# Designing a minibinder against an Actinomycetes methyltransferase

The target is a methyltransferase from Actinomycetes bacterium.

Target sequence: MTAYGPGAERIRDAFPAAVMGVVEDGWENRWREFHKGVATGRFWIGPPWESASDELLAIVIDPGQAFGTGSHPTTRLCLELLDGVERGSLLDVGCGSGVLSIAAVKIGFGPASAFDFAQASVDAAIENAERNGVELHAWLGDALLDELPAADVAVANVTLPTVEAVLPRLTVDRIITSGYLVTEQPVAPGYRHEGRRELEGWAADLFVKATH

Starting binder: GEAEVRRLTERLRRRLAVILKDVPHAPQILDSLPFPPATSDGRLVVIAPEPDAPYPTIFEIPFESVR

This is the structural model for those sequences.
């Protein structure tokens, strides 16, 4: 019974009266019932079994093996900031399902590169890019250990400690960061802070490389 | 009623954001959670898939725990 991840352990500790279990066979069918398409800004993000909006830019994400359906406030905040940034090449740090990369390509970023340390994420990002008809170069990589390619813009929707650790390792003109609460802001030496968006207690920030 | 369930659901999501803020894959876990429906037993359902677990963990959290 040590198969629980650190997220599940935190939830169990915070809610000791919760009934806890493991969803084994058939969980994919039950969770399809939970996953609906959502409108966020000018995007519609949703699974392939939902009908996309005719009026919004559709991003079809099969939530299958990877996480990141696009409904979370940090994803929406990153998309809003990306939409306001001059287009260029993109690096997606910790890409998950690929939702940010795919949306970026659809609004004119490219070439787009994405990586995650989880193979399931890389596989999902590739599948979702194909489903959406976008070109995406995705690979298995570690933001803290590997050499990172240069790009005009990076997006990193990860934890605050990971954001702070990756910032000095990037060769980019601008970076959008998220995955942390409004009470927090990354310590970003070598960057100039240009803006912040907040939604439902979450924050995203835009930084410009000061010494690039 | 329904207004209370919606309020408790939003409160739970905000509490989960705090609880998970330093978990390395917290944004992926939180982004994978649909806004959960309540059960008829007065519990909110949370499904917590994690990249390094073979199966997601499910939590049925009583309304009283969220207040």
């Amino acid at each position: 019974m040590t198969a629980y991840g650190p997220g599940a352990e935190r939830i169990r500790d915070a809610f000791p009266a919760a009934v806890m279990g493991v969803v084994e066979d058939g969980w994919e069918n039950r969770w399809r019932e939970f996953h609906k398409g959502v409108a966020t800004g000018r995007f519609w993000i949703g699974p392939p079994w939902e009908s996309a909006s005719d009026e919004l830019l559709a991003i079809v994400i099969d939530p299958g093996q990877a996480f990141g359906t696009g409904s979370h406030p940090t994803t929406r905040l990153c998309l809003e900031l990306l939409d306001g940034v001059e287009r260029g090449s993109l690096l997606d740090v910790g890409c998950g399902s690929g939702v940010l990369s795919i949306a970026a390509v659809k609004i004119g970023f490219g070439p787009a590169s994405a990586f995650d340390f989880a193979q399931a994420s890389v596989d999902a990002a590739i599948e979702n890019a194909e489903r959406n008809g976008v070109e995406l170069h995705a690979w298995l990589g570690d933001a803290l250990l590997d050499e990172l390619p240069a790009a005009d813009v990076a997006v990193a929707n990860v934890t605050l400690p990971t954001v702070e650790a990756v910032l000095p390792r990037l060769t980019v003109d601008r970076i959008i960061t998220s995955g942390y609460l409004v009470t927090e802001q990354p310590v970003a030496p070598g960057y100039r802070h240009e803006g912040r968006r907040e939604l439902e207690g979450w924050a995203a920030d835009l930084f410009v490389k000061a010494t690039h | 009623g329904e207004a209370e369930v919606r309020r408790l659901t939003e409160r739970l999501r905000r509490r989960l954001a705090v609880i998970l803020k330093d978990v390395p894959h917290a944004p992926q876990i939180l982004d994978s959670l649909p806004f959960p429906p309540a059960t008829s037993d007065g519990r909110l359902v949370v499904i917590a898939p994690e990249p390094d677990a073979p199966y997601p963990t499910i939590f049925e959290i009583p309304f009283e725990s969220v207040r």

However plausible they look, all structures and outcomes here are computed, not measured.

## Round 1

What happens if the binder takes P to I at position 27, S to N at 32 and P to V at 34?

Result: The design ranks higher and becomes the reference. In helix 2, I27 trades proline's contact with target V158 for H72, G179 and W202. N32 leaves target F67 and hydrogen-bonds to the backbone of A66 and G68. Loop residue V34 newly meets target W31 and F34. Added hydrophobic contact may explain the gain, but no mutation is tested alone.

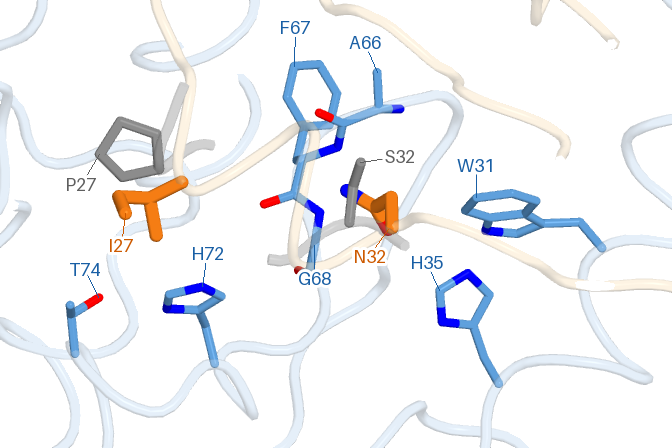
P to I at 27 and S to N at 32 near target W31, A66 and H72, with old side chains gray, new ones orange and target residues blue. Throughout, dashed lines are the polar contacts of just the one model drawn; only those that persist from model to model count as bonds in the text.

## Round 2

How about L to F at position 12, in helix 1, with Q to N at 28, in helix 2?

Result: The pair is expected to hurt. Both keep their target partners, F15 and F67 respectively, and N28 adds backbone hydrogen bonds. Elsewhere, binder L20 loses target I11, but the contacts offer no clear explanation.

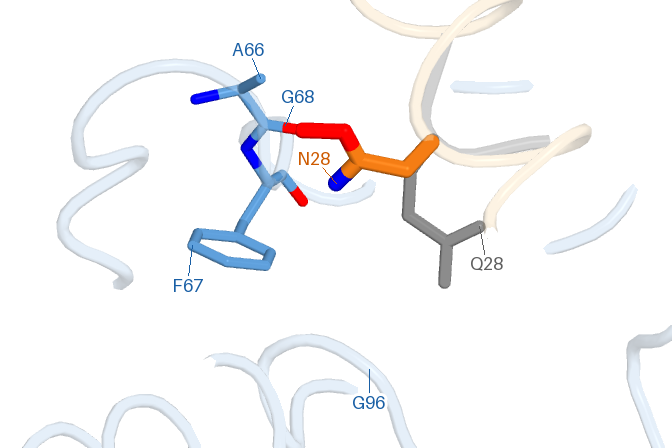
Q to N at 28, beside target A66 and F67.

## Round 3

What follows from L to N at position 20, P to L at 49 and E to K at 50?

Result: This variant is far less likely to bind, by the model, and cannot be placed reliably. In the reference, L20 in helix 1 lies against target G7, R10 and I11, while loop residues P49 and E50 meet target W31 and G7 respectively. Making a hydrophobic contact polar or reversing a charge could each be costly.

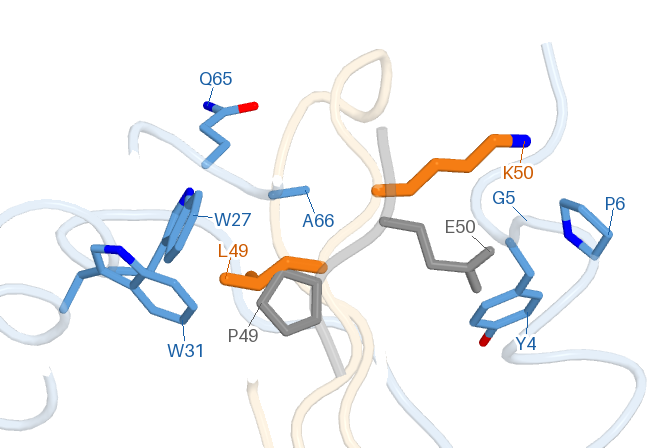
E to K at 50 and P to L at 49, overlaid on the reference pose near target G5, W31 and A66.

## Round 4

What do I to E at position 27 and V to R at 34 do?

Result: The design ranks far lower. The binder shifts: E27 only grazes target F117, and R34 leaves target W31 and F34 for a salt bridge with D116. Charges probably suit the original, aromatic-lined sites poorly.

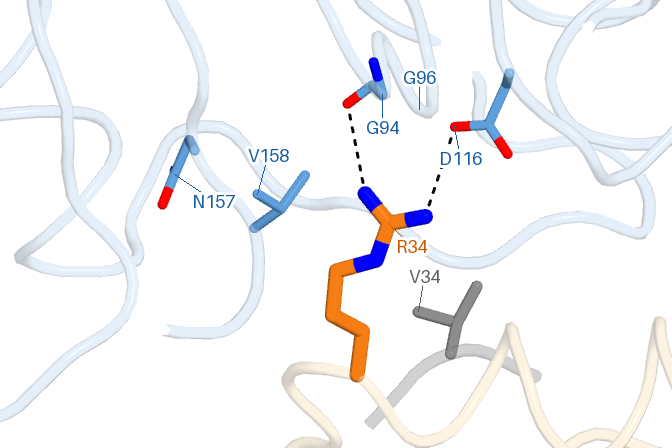
V to R at 34 near target G94 and D116, with the old binder overlaid on the new pose.

## Round 5

And E to R at position 50, with P to L at 62 in strand 2?

Result: This is a poorer predicted binder. E50 hydrogen-bonds to the backbone of target G7 and A8, near a helix's start, where negative charge is generally favorable. R50 loses those bonds, and L62 keeps little of proline's contact with target A17. Either loss may matter.

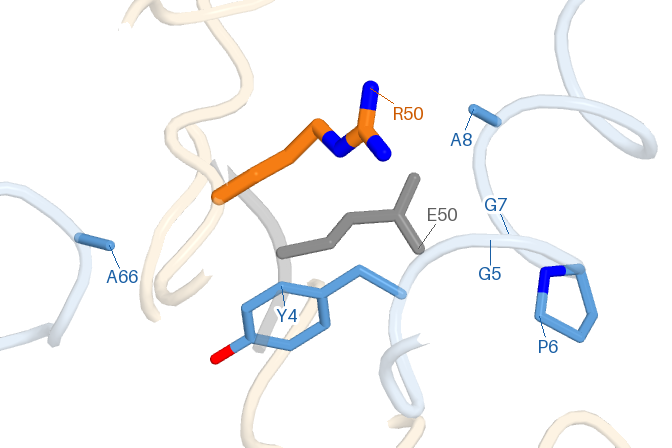
E to R at 50, beside target G5, G7 and A8.

## Round 6

How does helix 1 respond to I to K at position 19 and L to I at 20?

Result: The mutations are expected to hurt greatly, and no dependable complex emerges. In the reference, I19 rests against target R10, A14 and F15. Lysine would bring positive charge near that arginine, and isoleucine's branching may fit differently against target I11, though both reasons are inferences.

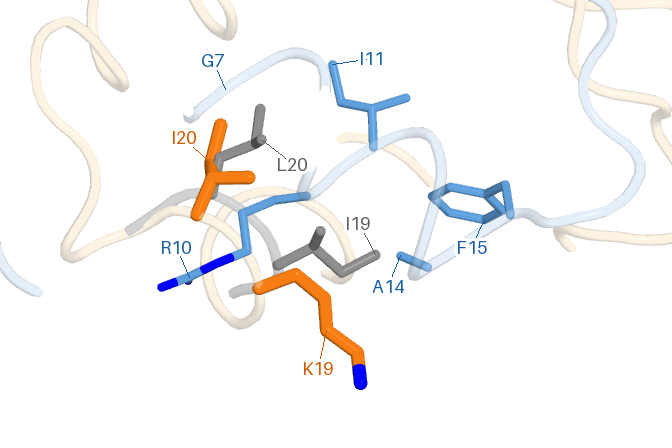
I to K at 19 and L to I at 20, with target R10, I11 and F15.

## Round 7

What about two loop mutations, A to V at position 53 and Y to R at 55?

Result: They are expected to help, and both enter the reference. V53, like alanine, only skims the target. Where tyrosine lay against target V23 and E24, R55 hydrogen-bonds to the backbone of V23 and forms a salt bridge with D25. Positive charge plausibly suits this acidic stretch, although its effect is not isolated.

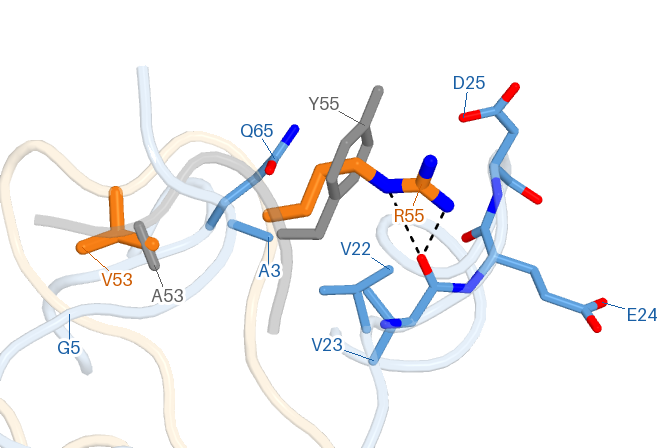
Y to R at 55 and A to V at 53, near target A3, V23 and D25.

## Round 8

Where do H to G at loop position 25 and A to M at 48, in strand 1, lead?

Result: The variant ranks lower. H25 hydrogen-bonds to target D116 and touches F117 and A118, while glycine holds no lasting contact. M48 reaches target G7, A8 and I11 more fully than alanine, but that evidently does not rescue the pair.

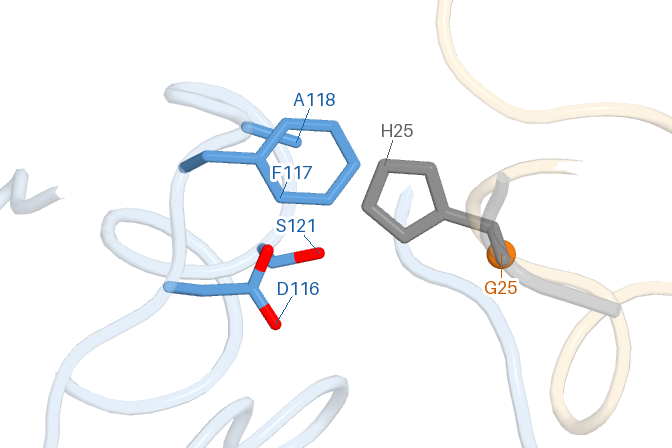
H to G at 25, beside target D116, F117 and A118.

## Round 9

What if helix 2 takes I to G at position 27 and D to G at 31?

Result: Binding is less likely, by the model. Position 27 loses target G179 and W202, and position 31 loses its hydrogen bonds to the backbone of target G70 and H72. Flexible glycines may also loosen the helix.

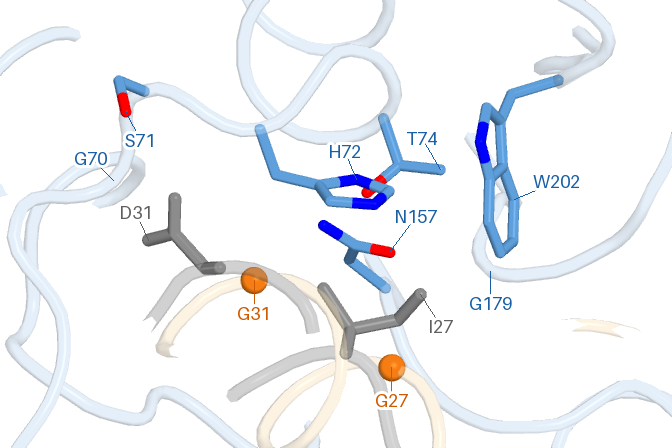
D to G at 31 and I to G at 27, near target G70, H72 and W202.

## Round 10

How do H to Y at position 25, I to P at 27 and P to L at 36 fare?

Result: Together they make a poorer predicted binder. Y25 keeps target F117 but loses the bond to D116, and P27 gives up target G179 and W202. Loop position 36 touches target F34 either way, so the other two mutations seem likelier causes.

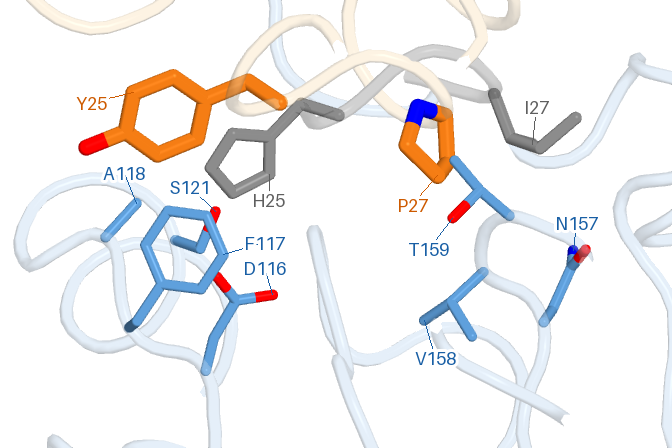
H to Y at 25 and I to P at 27, near target D116, F117 and V158.

## Round 11

What if P to L at position 36 comes instead with D to T at 31?

Result: This design ranks lower too. L36 still meets target F34. T31 touches target H72 but lacks aspartate's backbone hydrogen bonds, suggesting that this loop prefers a carboxylate. A cost from L36 cannot be excluded.

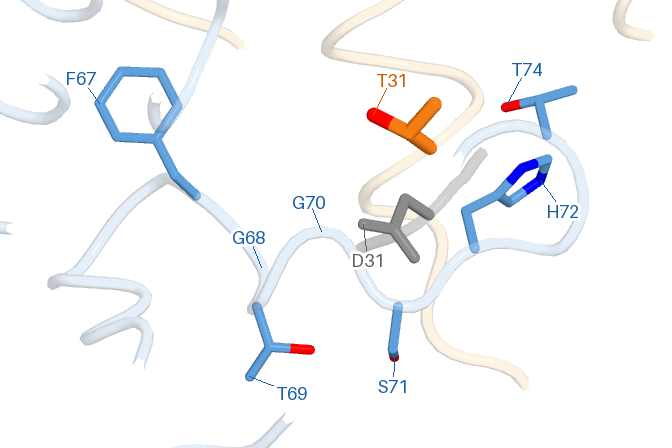
D to T at 31, beside target G70, S71 and H72.

## Round 12

What comes of V to E at position 34 and P to A at 49?

Result: The combination is expected to hurt. E34 stays against target W31 and F34, where a carboxylate probably pays for shedding water. A49 exchanges target W31 and A66 for F67, and may leave its loop more flexible.

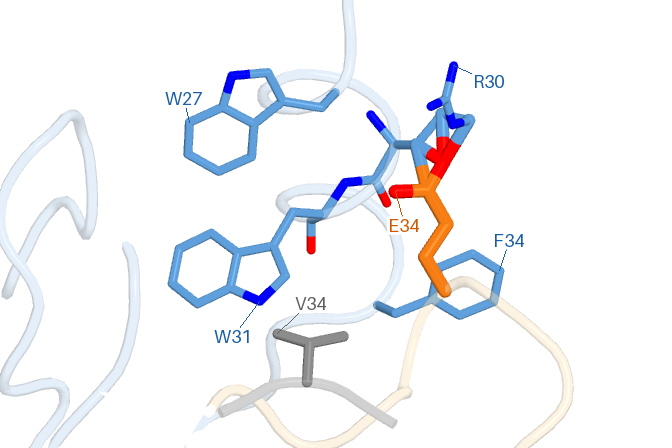
V to E at 34 near target W31 and F34, with the old binder overlaid on the new pose.

## Round 13

And A to V at position 17, in helix 1, with E to I at 50?

Result: A far poorer predicted binder emerges, with no trustworthy placement. Valine might crowd target W202, which A17 touches, and isoleucine's side chain cannot replace glutamate's hydrogen bonds to target G7 and A8.

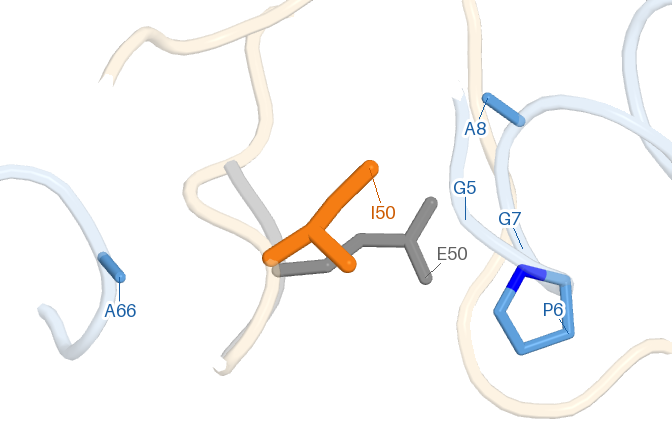
E to I at 50, overlaid on the reference pose near target G7 and A8.

## Round 14

What happens with N to G at position 32 and I to R at 58, in strand 2?

Result: The design ranks far higher and becomes the reference. G32 gives up the hydrogen bonds to target A66 and G68. R58 keeps the backbone pairing with target G21 but sheds isoleucine's contacts with V22 and V23. These losses do not explain the gain. Neighboring binder D31 now also bonds to target T69 and S71, so glycine may let it settle closer, but neither mutation can take sole credit.

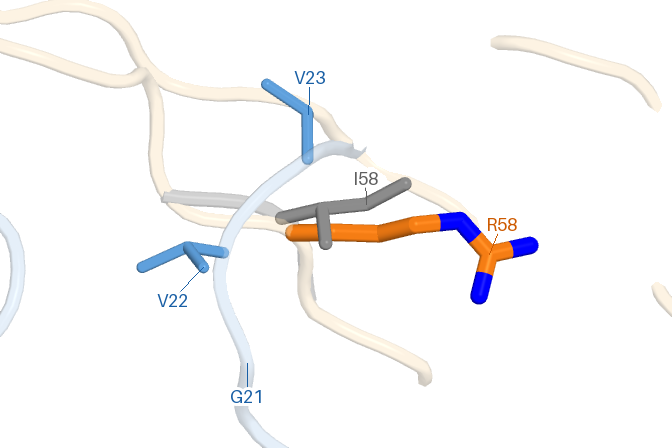
I to R at 58, beside target G21, V22 and V23.

## Round 15

What do D to H at position 31 and I to F at 47, in strand 1, bring?

Result: By the model, the variant is far less likely to bind. H31 bonds to target T74 but loses aspartate's network from T69 through H72. F47 keeps target V23 and swaps W27 for W31. Losing the network is a plausible cause, consistent with glycine and threonine at 31.

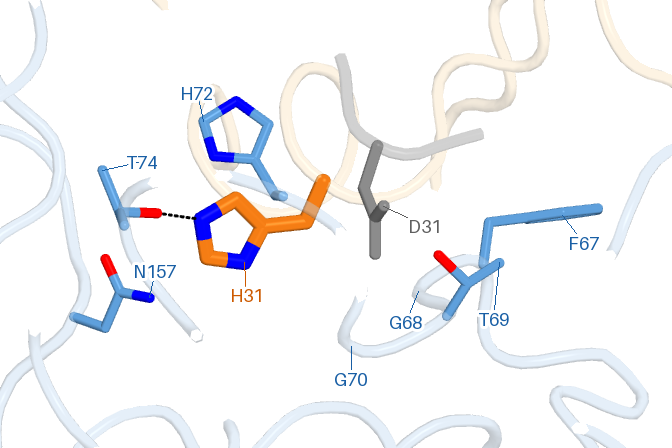
D to H at 31, near target T69, H72 and T74.

## What does this target want?

The best design comes from round 14 and ranks far higher than the start. It carries I27, G32, V34, V53, R55 and R58, and its interface is predicted with confidence.

Final sequence: GEAEVRRLTERLRRRLAVILKDVPHAIQILDGLVFPPATSDGRLVVIAPEPDVPRPTRFEIPFESVR

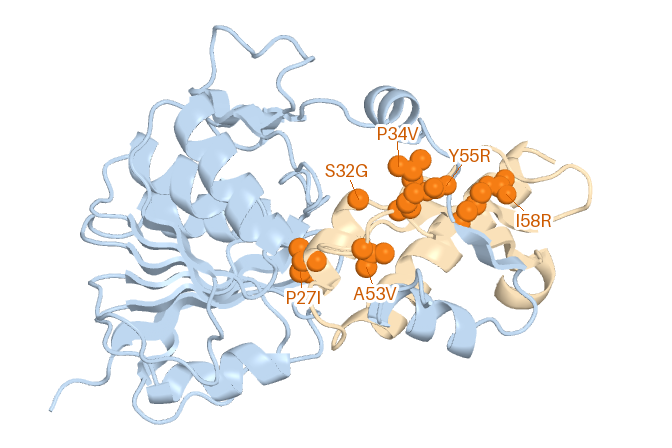
The final complex, with the target pale blue, the binder pale orange and side chains that differ from the start as orange spheres.

The predictions favor hydrophobic binder residues at three sites: I19 and L20 against the target helix around R10 and I11, I27 against target W202, and V34 against target F34. They favor carboxylates facing target backbone, with binder D31 at the T69–H72 loop and binder E50 at G7 and A8. Binder H25 supplies a hydrogen bond to target D116, and binder R55 a positive charge beside target D25. Strand 2 pairs with the backbone of target V19 and G21, and binder G32 and R58 are favored together.

The predictions argue against charge at binder positions 27 and 34, glycine or proline at 27, and replacing I19, L20, H25, D31 or E50. Because mutations always come in groups, these lessons are firmest where several substitutions agree, as at 27, 31 and 50.